The target was a bacterial ACT domain-containing protein: MTRALRFSRVPGSFAISRLAAHAAVPEWALRGLFFSVTSTGEELSIVCAGAQVPAEIVHENGWACLKLHGPFPFSETGILASFVRPLSERAIPIFAVSTFDTDYVLVKEEWVEKAVQALREAGHEEAQGQNP

The starting design was an 80-residue minibinder: GDDEREELLRLIREVLELLQDLARRGIYDAFSVSFIVDSDDDDDAYAASVYFRKGGRPAYVYHSNDRKFLERLLDILRAL

Here is the predicted structure of the unmutated complex.
Amino acid sequence: MTRALRFSRVPGSFAISRLAAHAAVPEWALRGLFFSVTSTGEELSIVCAGAQVPAEIVHENGWACLKLHGPFPFSETGILASFVRPLSERAIPIFAVSTFDTDYVLVKEEWVEKAVQALREAGHEEAQGQNP
Amino acid sequence: GDDEREELLRLIREVLELLQDLARRGIYDAFSVSFIVDSDDDDDAYAASVYFRKGGRPAYVYHSNDRKFLERLLDILRAL
Repeated sequence: MTRALRFSRVPGSFAISRLAAHAAVPEWALRGLFFSVTSTGEELSIVCAGAQVPAEIVHENGWACLKLHGPFPFSETGILASFVRPLSERAIPIFAVSTFDTDYVLVKEEWVEKAVQALREAGHEEAQGQNP
Repeated sequence: GDDEREELLRLIREVLELLQDLARRGIYDAFSVSFIVDSDDDDDAYAASVYFRKGGRPAYVYHSNDRKFLERLLDILRAL
């Protein structure tokens, strides 16, 4: 069942960084209003504000972050898929971060207006006045 | 205000350090922590989601905007 989802932009410009598995979590990763730190046996993956990532760290800058407005019960399937499908159809690269309540979808800043338009055309609603 | 936010970030930093140490020691094999400022009537309210996994099995997911929860989590992690 496809339904209209509400989303908003998280203020800021973000980076996605890759560090070695089990590396110490750097202090710069934890500055700012939004971050996500994922440690696996294969990598330490960090989403945080891009301006604070040191140049020597392997990372991709220039990501805008779209927050889906949840919460969604785990039994409800296809939420993230229905949100990102319009983006995939337009060949817009994404990076997803999931939380208990919802998902955050990062898109390159150069594509964010095209992404928002694609989401609106798919029936989703941008739910906000932008608060930088 | 800012003092409470900085204290929350300090607690989150300690949680992350302990989780990495536990992962290096083989006690847990993956974790994820997301920290999100959530706007509400209390401007100092923050949401932290902590997820971790042991041996590929389903892990605990914790979600709280309460600093006391993070303090309790630290006590638990320090005991491991």

The site comprised a stretch of target strand from Phe34 to Ser39, the helix bearing Glu27 and Leu30, nearby loops, and a sheet face including Lys67 and Tyr104. All structures and outcomes here came from computation, so they reflect predictions and not measured affinities. Each variant was built on, and compared with, the best design so far, the incumbent.

The first variant, Arg13→Thr in the binder's first helix with Val33→Met in its first strand, left predicted binding about the same. The start had no reliable docked position. Here Met33 made a backbone hydrogen bond with target Val37 and Thr13 grazed target Leu30, but neither replacement was kept.

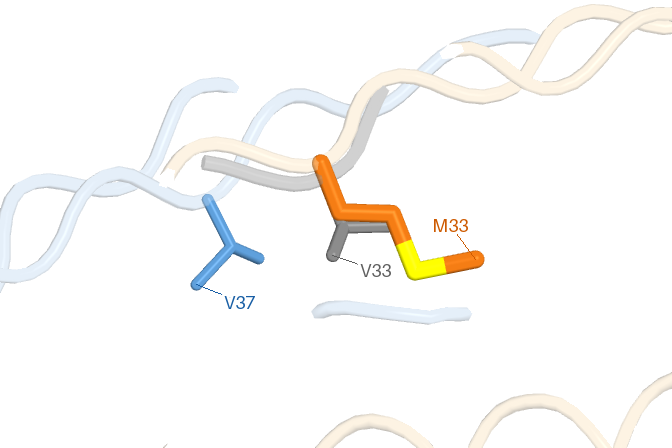
Val33→Met near target Val37, with the old side chain gray, the new one orange and target residues blue. Each close-up shows one of several predicted models, with close polar atoms joined by dashes; the discussion ignores those that don't recur across predictions.

Arg5→Glu and Leu9→Phe in that helix, with Phe31→Gln and Phe35→Asp in the strand, were predicted to weaken binding. Neither design docked convincingly, so contacts offered no explanation, although trading two aromatics for polar groups may have cost hydrophobic surface.

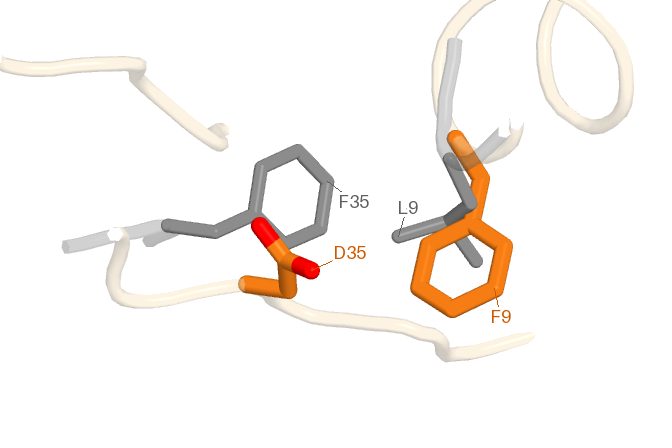
Phe35→Asp and Leu9→Phe, with no target residue near enough to draw.

The helix replacements Arg13→Gln and Leu16→Phe also lowered predicted binding. Again the placement was too uncertain to blame either, and the start remained the incumbent.

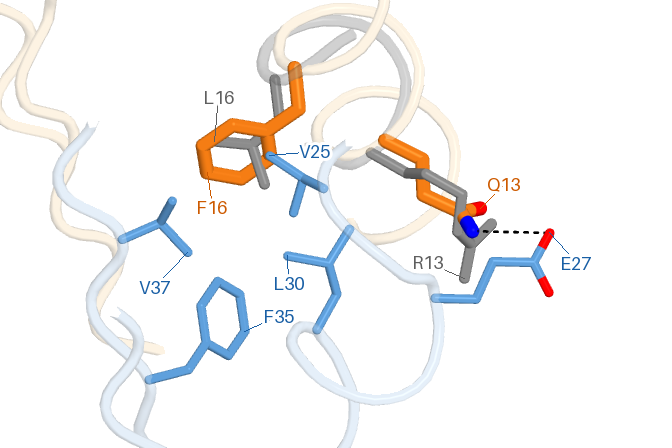
Leu16→Phe and Arg13→Gln with target Val25, Glu27, Leu30, Phe35 and Val37.

Phe35→Tyr alone was predicted to strengthen binding and was kept. The binder now took a defined position, with Tyr35 lying against target Leu33 and Phe35 and hydrogen bonding to the latter, backbone to backbone, as paired β-strands do. An aromatic ring suited those nonpolar neighbors, but the contacts did not show why the hydroxyl helped.

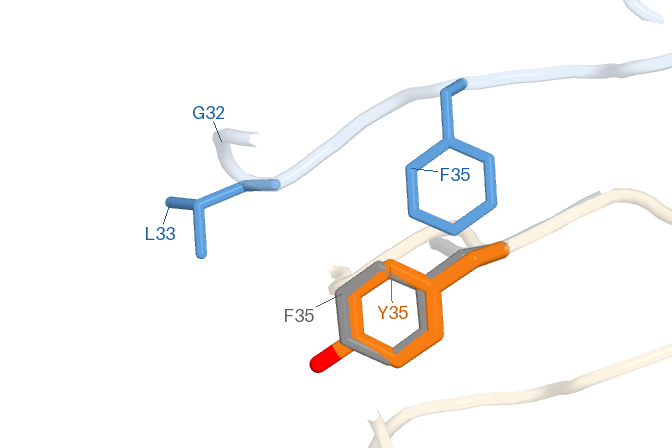
Phe35→Tyr beside target Gly32, Leu33 and Phe35.

Asp29→Glu with Phe31→Trp, both in the first strand, improved predicted binding and gave a new incumbent. Trp31 retained the backbone bond and packing with target Ser39 and also reached target Val37, while binder Ser32 gained a hydrogen bond to the Val37 backbone. Binder Leu16 and Ala30 lost some packing. Since position 29 only skimmed the target either way, the larger ring was the likelier contributor, though it was not tested alone.

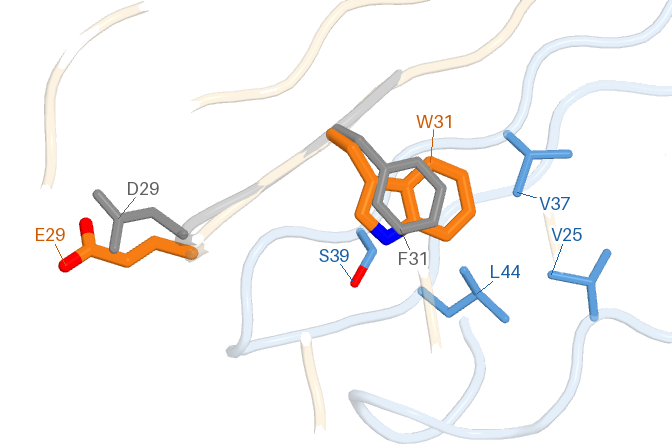
Phe31→Trp and Asp29→Glu with target Val25, Val37, Ser39 and Leu44.

Ala30→Ser in the strand and Asp40→Asn in a loop made no appreciable difference to predicted binding and were dropped. Ser30 settled closer against target Thr40, while binder position 40 stayed out of the interface.

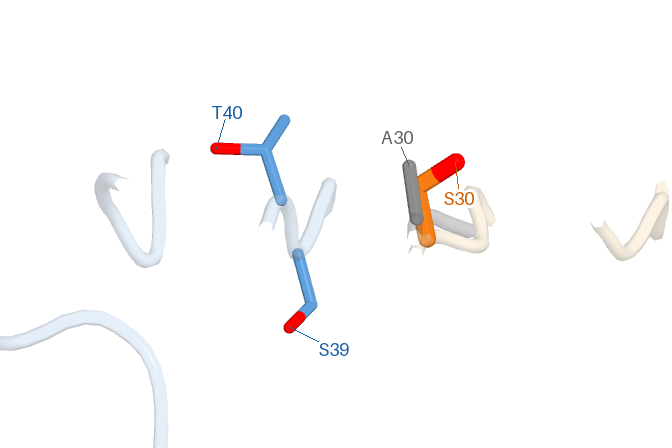
Ala30→Ser beside target Ser39 and Thr40.

The combination of Gln20→Ser, Arg24→Glu, Asp38→Glu and His63→Gly was predicted to weaken binding. From the binder's helix, Gln20 had hydrogen bonded to target Ser39 and the Ala23 backbone, and Arg24 to the target His22 backbone. Short serine and acidic glutamate lost these bonds. That probably outweighed any benefit from Glu38, which kept the salt bridge to target Lys67 and added a bond to Tyr104. Gly63, in a loop, merely brushed target Phe100.

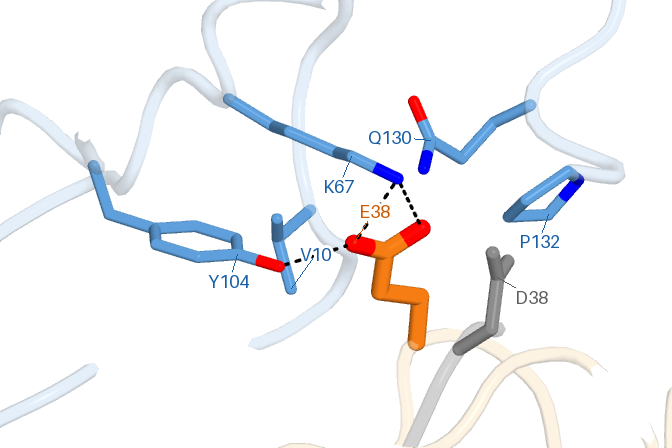
Asp38→Glu with target Val10, Lys67 and Tyr104.

With Glu29→Leu and Val37→Thr in the first strand, predicted binding fell sharply, and the binder no longer docked reliably. Its Val37 had rested against target Leu33 and paired with that backbone. Threonine has a similar shape but may have put a hydroxyl in a nonpolar contact; a role for Leu29 could not be excluded.

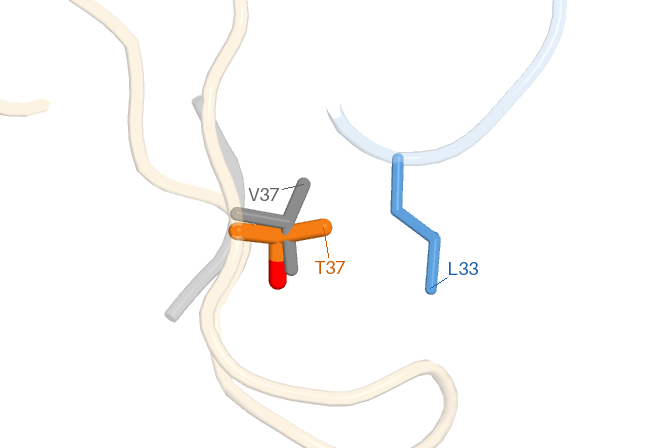
Val37→Thr beside target Leu33.

Arg24→Gly by itself was predicted to weaken binding. Glycine gave up the hydrogen bond and nearly all packing with target His22, and a new bond from binder Gln20 to the target Ala21 backbone did not compensate. Together with the glutamate variant, this suggested that a long hydrogen-bond donor suited the position. Glycine also tends to destabilize helices.

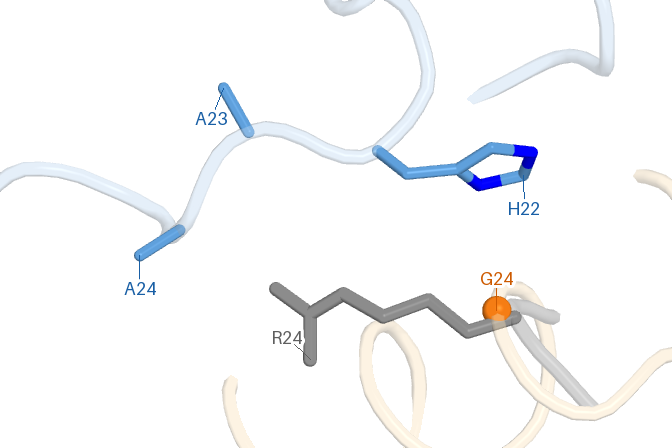
Arg24→Gly beside target His22, Ala23 and Ala24.

Leu9→Ile, Ile36→Glu, Val37→Tyr and Pro58→Arg together strengthened predicted binding, and all were carried forward. Glu36 preserved isoleucine's packing on target Phe34 and Tyr104, hydrogen bonded to Tyr104, and took over the salt bridge to target Lys67 from binder Asp38. In the binder's second strand, Ser49 gained contact with target Thr99, and Tyr51 bonded to the target backbone at Thr99 and Phe100. Ile9 and Tyr37 kept their predecessors' partners, and Arg58 had none. Glu36 was thus a plausible but unproven source of the gain.

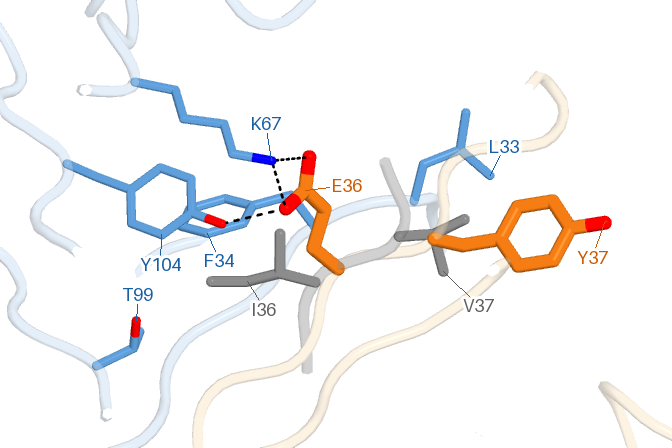
Ile36→Glu and Val37→Tyr with target Leu33, Phe34, Lys67, Thr99 and Tyr104.

Ser34→Thr left predicted binding essentially unchanged and was not adopted. The binder's hydrogen bond to target Ser36 survived, and threonine added packing on target Phe34 and Thr99. Losses elsewhere, including the bond from binder Ser32 to target Thr38, may have offset this.

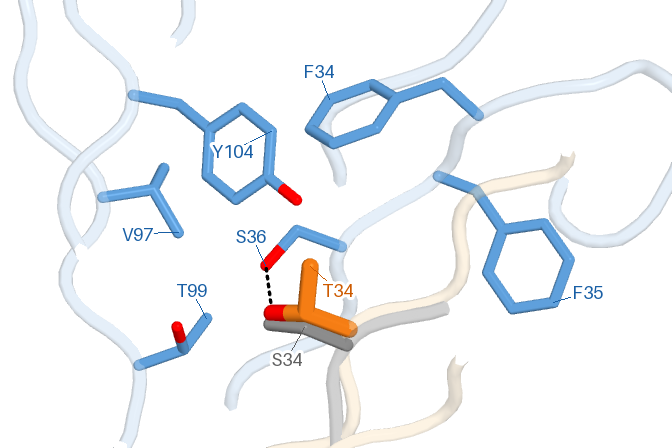
Ser34→Thr among target Phe34, Ser36, Thr99 and Tyr104.

Predicted binding declined with Arg13→Lys, Glu36→Asp, Tyr51→Phe and Tyr60→Thr. Lys13 maintained the salt bridge to target Glu27, and Thr60, in the third strand, gained contact with target Phe100. The shorter Asp36 still bridged to target Lys67 but no longer packed against it, and Phe51, lacking a hydroxyl, lost both bonds to the target's Thr99–Phe100 backbone. Either loss could have mattered.

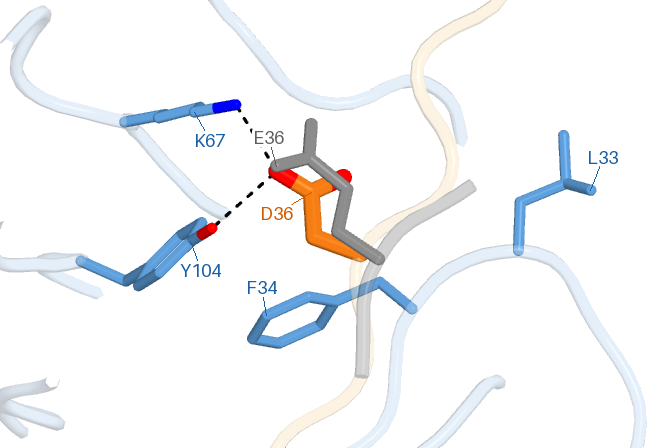
Glu36→Asp with target Leu33, Phe34, Lys67 and Tyr104.

Ser32→Glu, Ser34→Thr, Asp38→Glu and Ala47→Ser were jointly predicted to strengthen binding, and this variant became the incumbent. Glu38 reached target Lys67 where aspartate no longer had, giving the lysine a second acidic partner alongside binder Glu36. Glu32 preserved the hydrogen bond to target Thr38, Thr34 repeated its extra packing, and Ser47 only grazed target Tyr104. As Thr34 alone had been neutral, the added salt bridge was an attractive explanation, though it was never isolated.

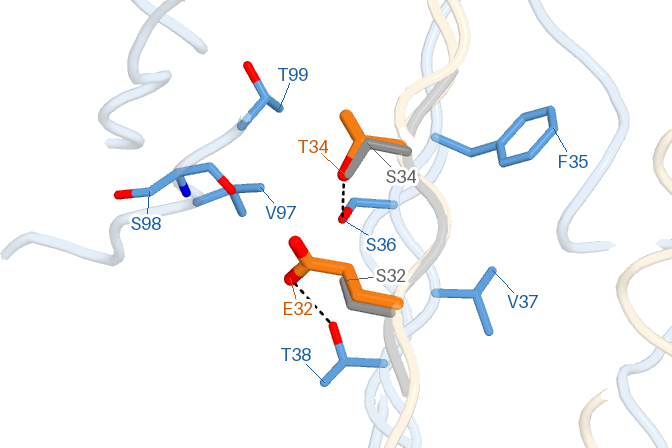
Ser34→Thr and Ser32→Glu with target Ser36, Val37, Thr38 and Thr99.

Glu32→Pro with Ser39→Ala was predicted to weaken binding greatly, leaving no dependable docked position. The binder's Ser39 had made no lasting contact, whereas Glu32 had bonded to target Thr38. Proline was the stronger suspect, since it lacks both a polar side chain and an amide hydrogen and tends to distort β-strands.

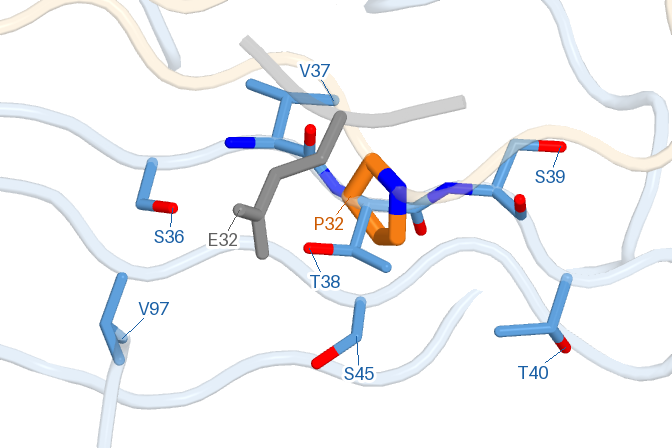
Glu32→Pro near target Ser36, Val37, Thr38 and Ser39.

Gln20→Met and Val33→Thr brought a steep drop in predicted binding, and the placement again became uncertain. Methionine could not reproduce glutamine's hydrogen bonds to target Ser39 and the Ala21 and Ala23 backbone, echoing the serine variant. Thr33, however, put a polar group where the binder's strand had paired with target Val37, so it may have shared the blame.

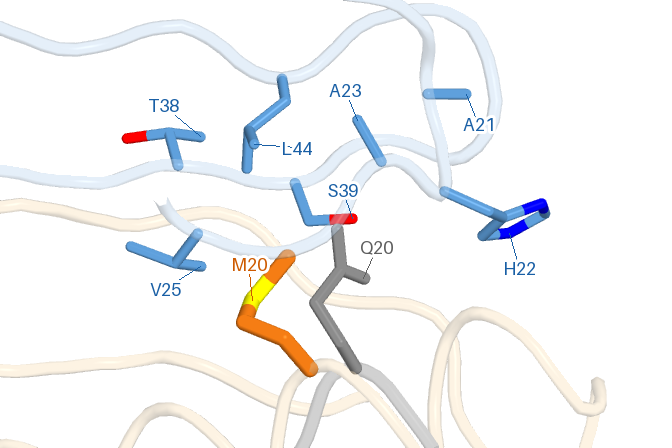
Gln20→Met near target Ala21, His22, Ala23 and Ser39.

Lys54→Asp, in the binder's second strand, weakened predicted binding. Neither side chain consistently touched the target. Binder Leu16 lost contact with target Val37 while Glu36 and Tyr51 gained contacts, so the interface gave no clear explanation.

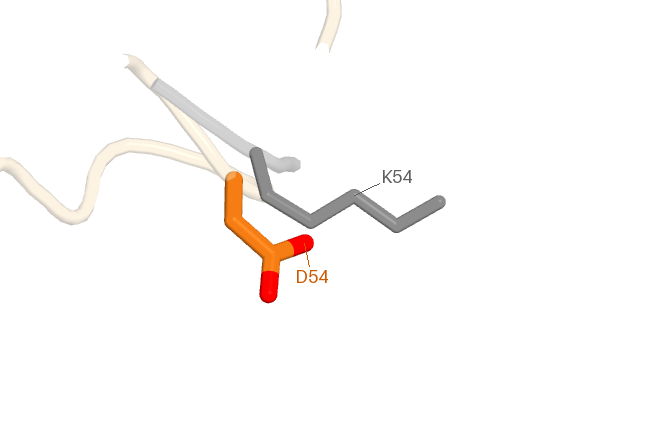
Lys54→Asp, with no target residue near enough to draw.

Leu16→Tyr was predicted to weaken binding severely. Leucine had fitted against target Val25, Leu30 and Val37; tyrosine touched all three and target Phe35 too, while binder Glu32 lost its bond to target Thr38. The bulkier, hydroxyl-bearing ring probably crowded this nonpolar patch, so more contact did not mean a better fit.

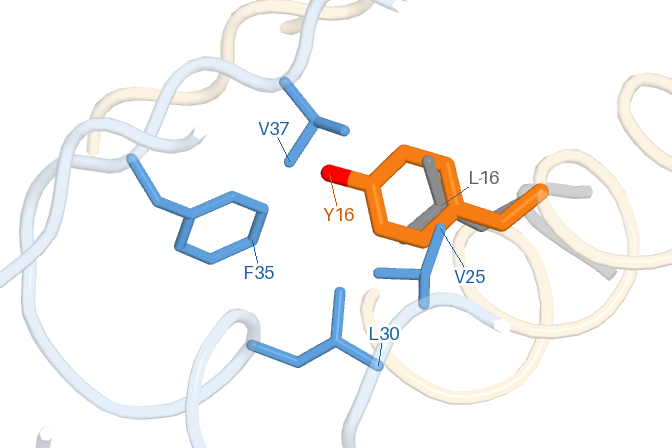
Leu16→Tyr among target Val25, Leu30, Phe35 and Val37.

The best design overall was the variant that introduced Glu32, Thr34, Glu38 and Ser47, which also inherited Ile9, Glu29, Trp31, Tyr35, Glu36, Tyr37 and Arg58. It docked confidently and was predicted to bind far more strongly than the start: GDDEREELIRLIREVLELLQDLARRGIYEAWEVTYEYESDDDDDAYSASVYFRKGGRRAYVYHSNDRKFLERLLDILRAL

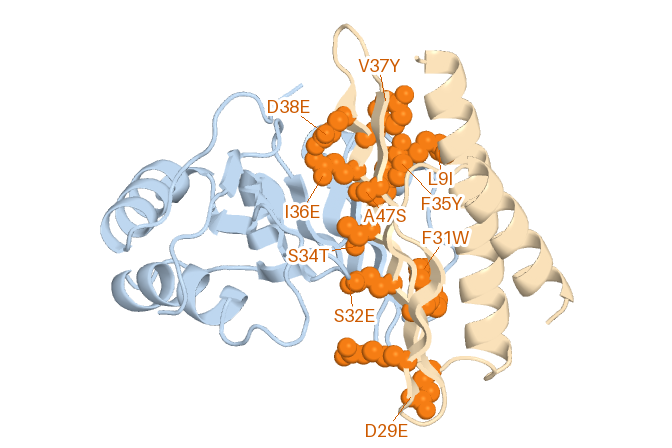
The final complex, with the target pale blue, the binder pale orange and side chains that differ from the start as orange spheres.

The predictions favored a binder whose strand, at positions 31, 33, 35 and 37, paired with the backbone of target Ser39, Val37, Phe35 and Leu33, respectively. Aromatics suited binder positions 31, 35 and 37, with Tyr35 the one gain shown in isolation. Between them, polar side chains at 32 and 34 met target Thr38 and Ser36, and glutamates at 36 and 38 met target Lys67. In the binder's helix, the models favored nonpolar residues at 9 and 12 against target Phe35, leucine at 16, a positive charge at 13 facing target Glu27, and Gln20 and Arg24 as donors to the target's Ala21–Ala23 loop.

The clearest things to avoid, by these predictions, were tyrosine at binder position 16, glycine at 24 and, for unclear reasons, aspartate at 54. Proline at 32, threonine at 33 or 37, and loss of Gln20 also looked unfavorable, although each was tested only alongside other replacements.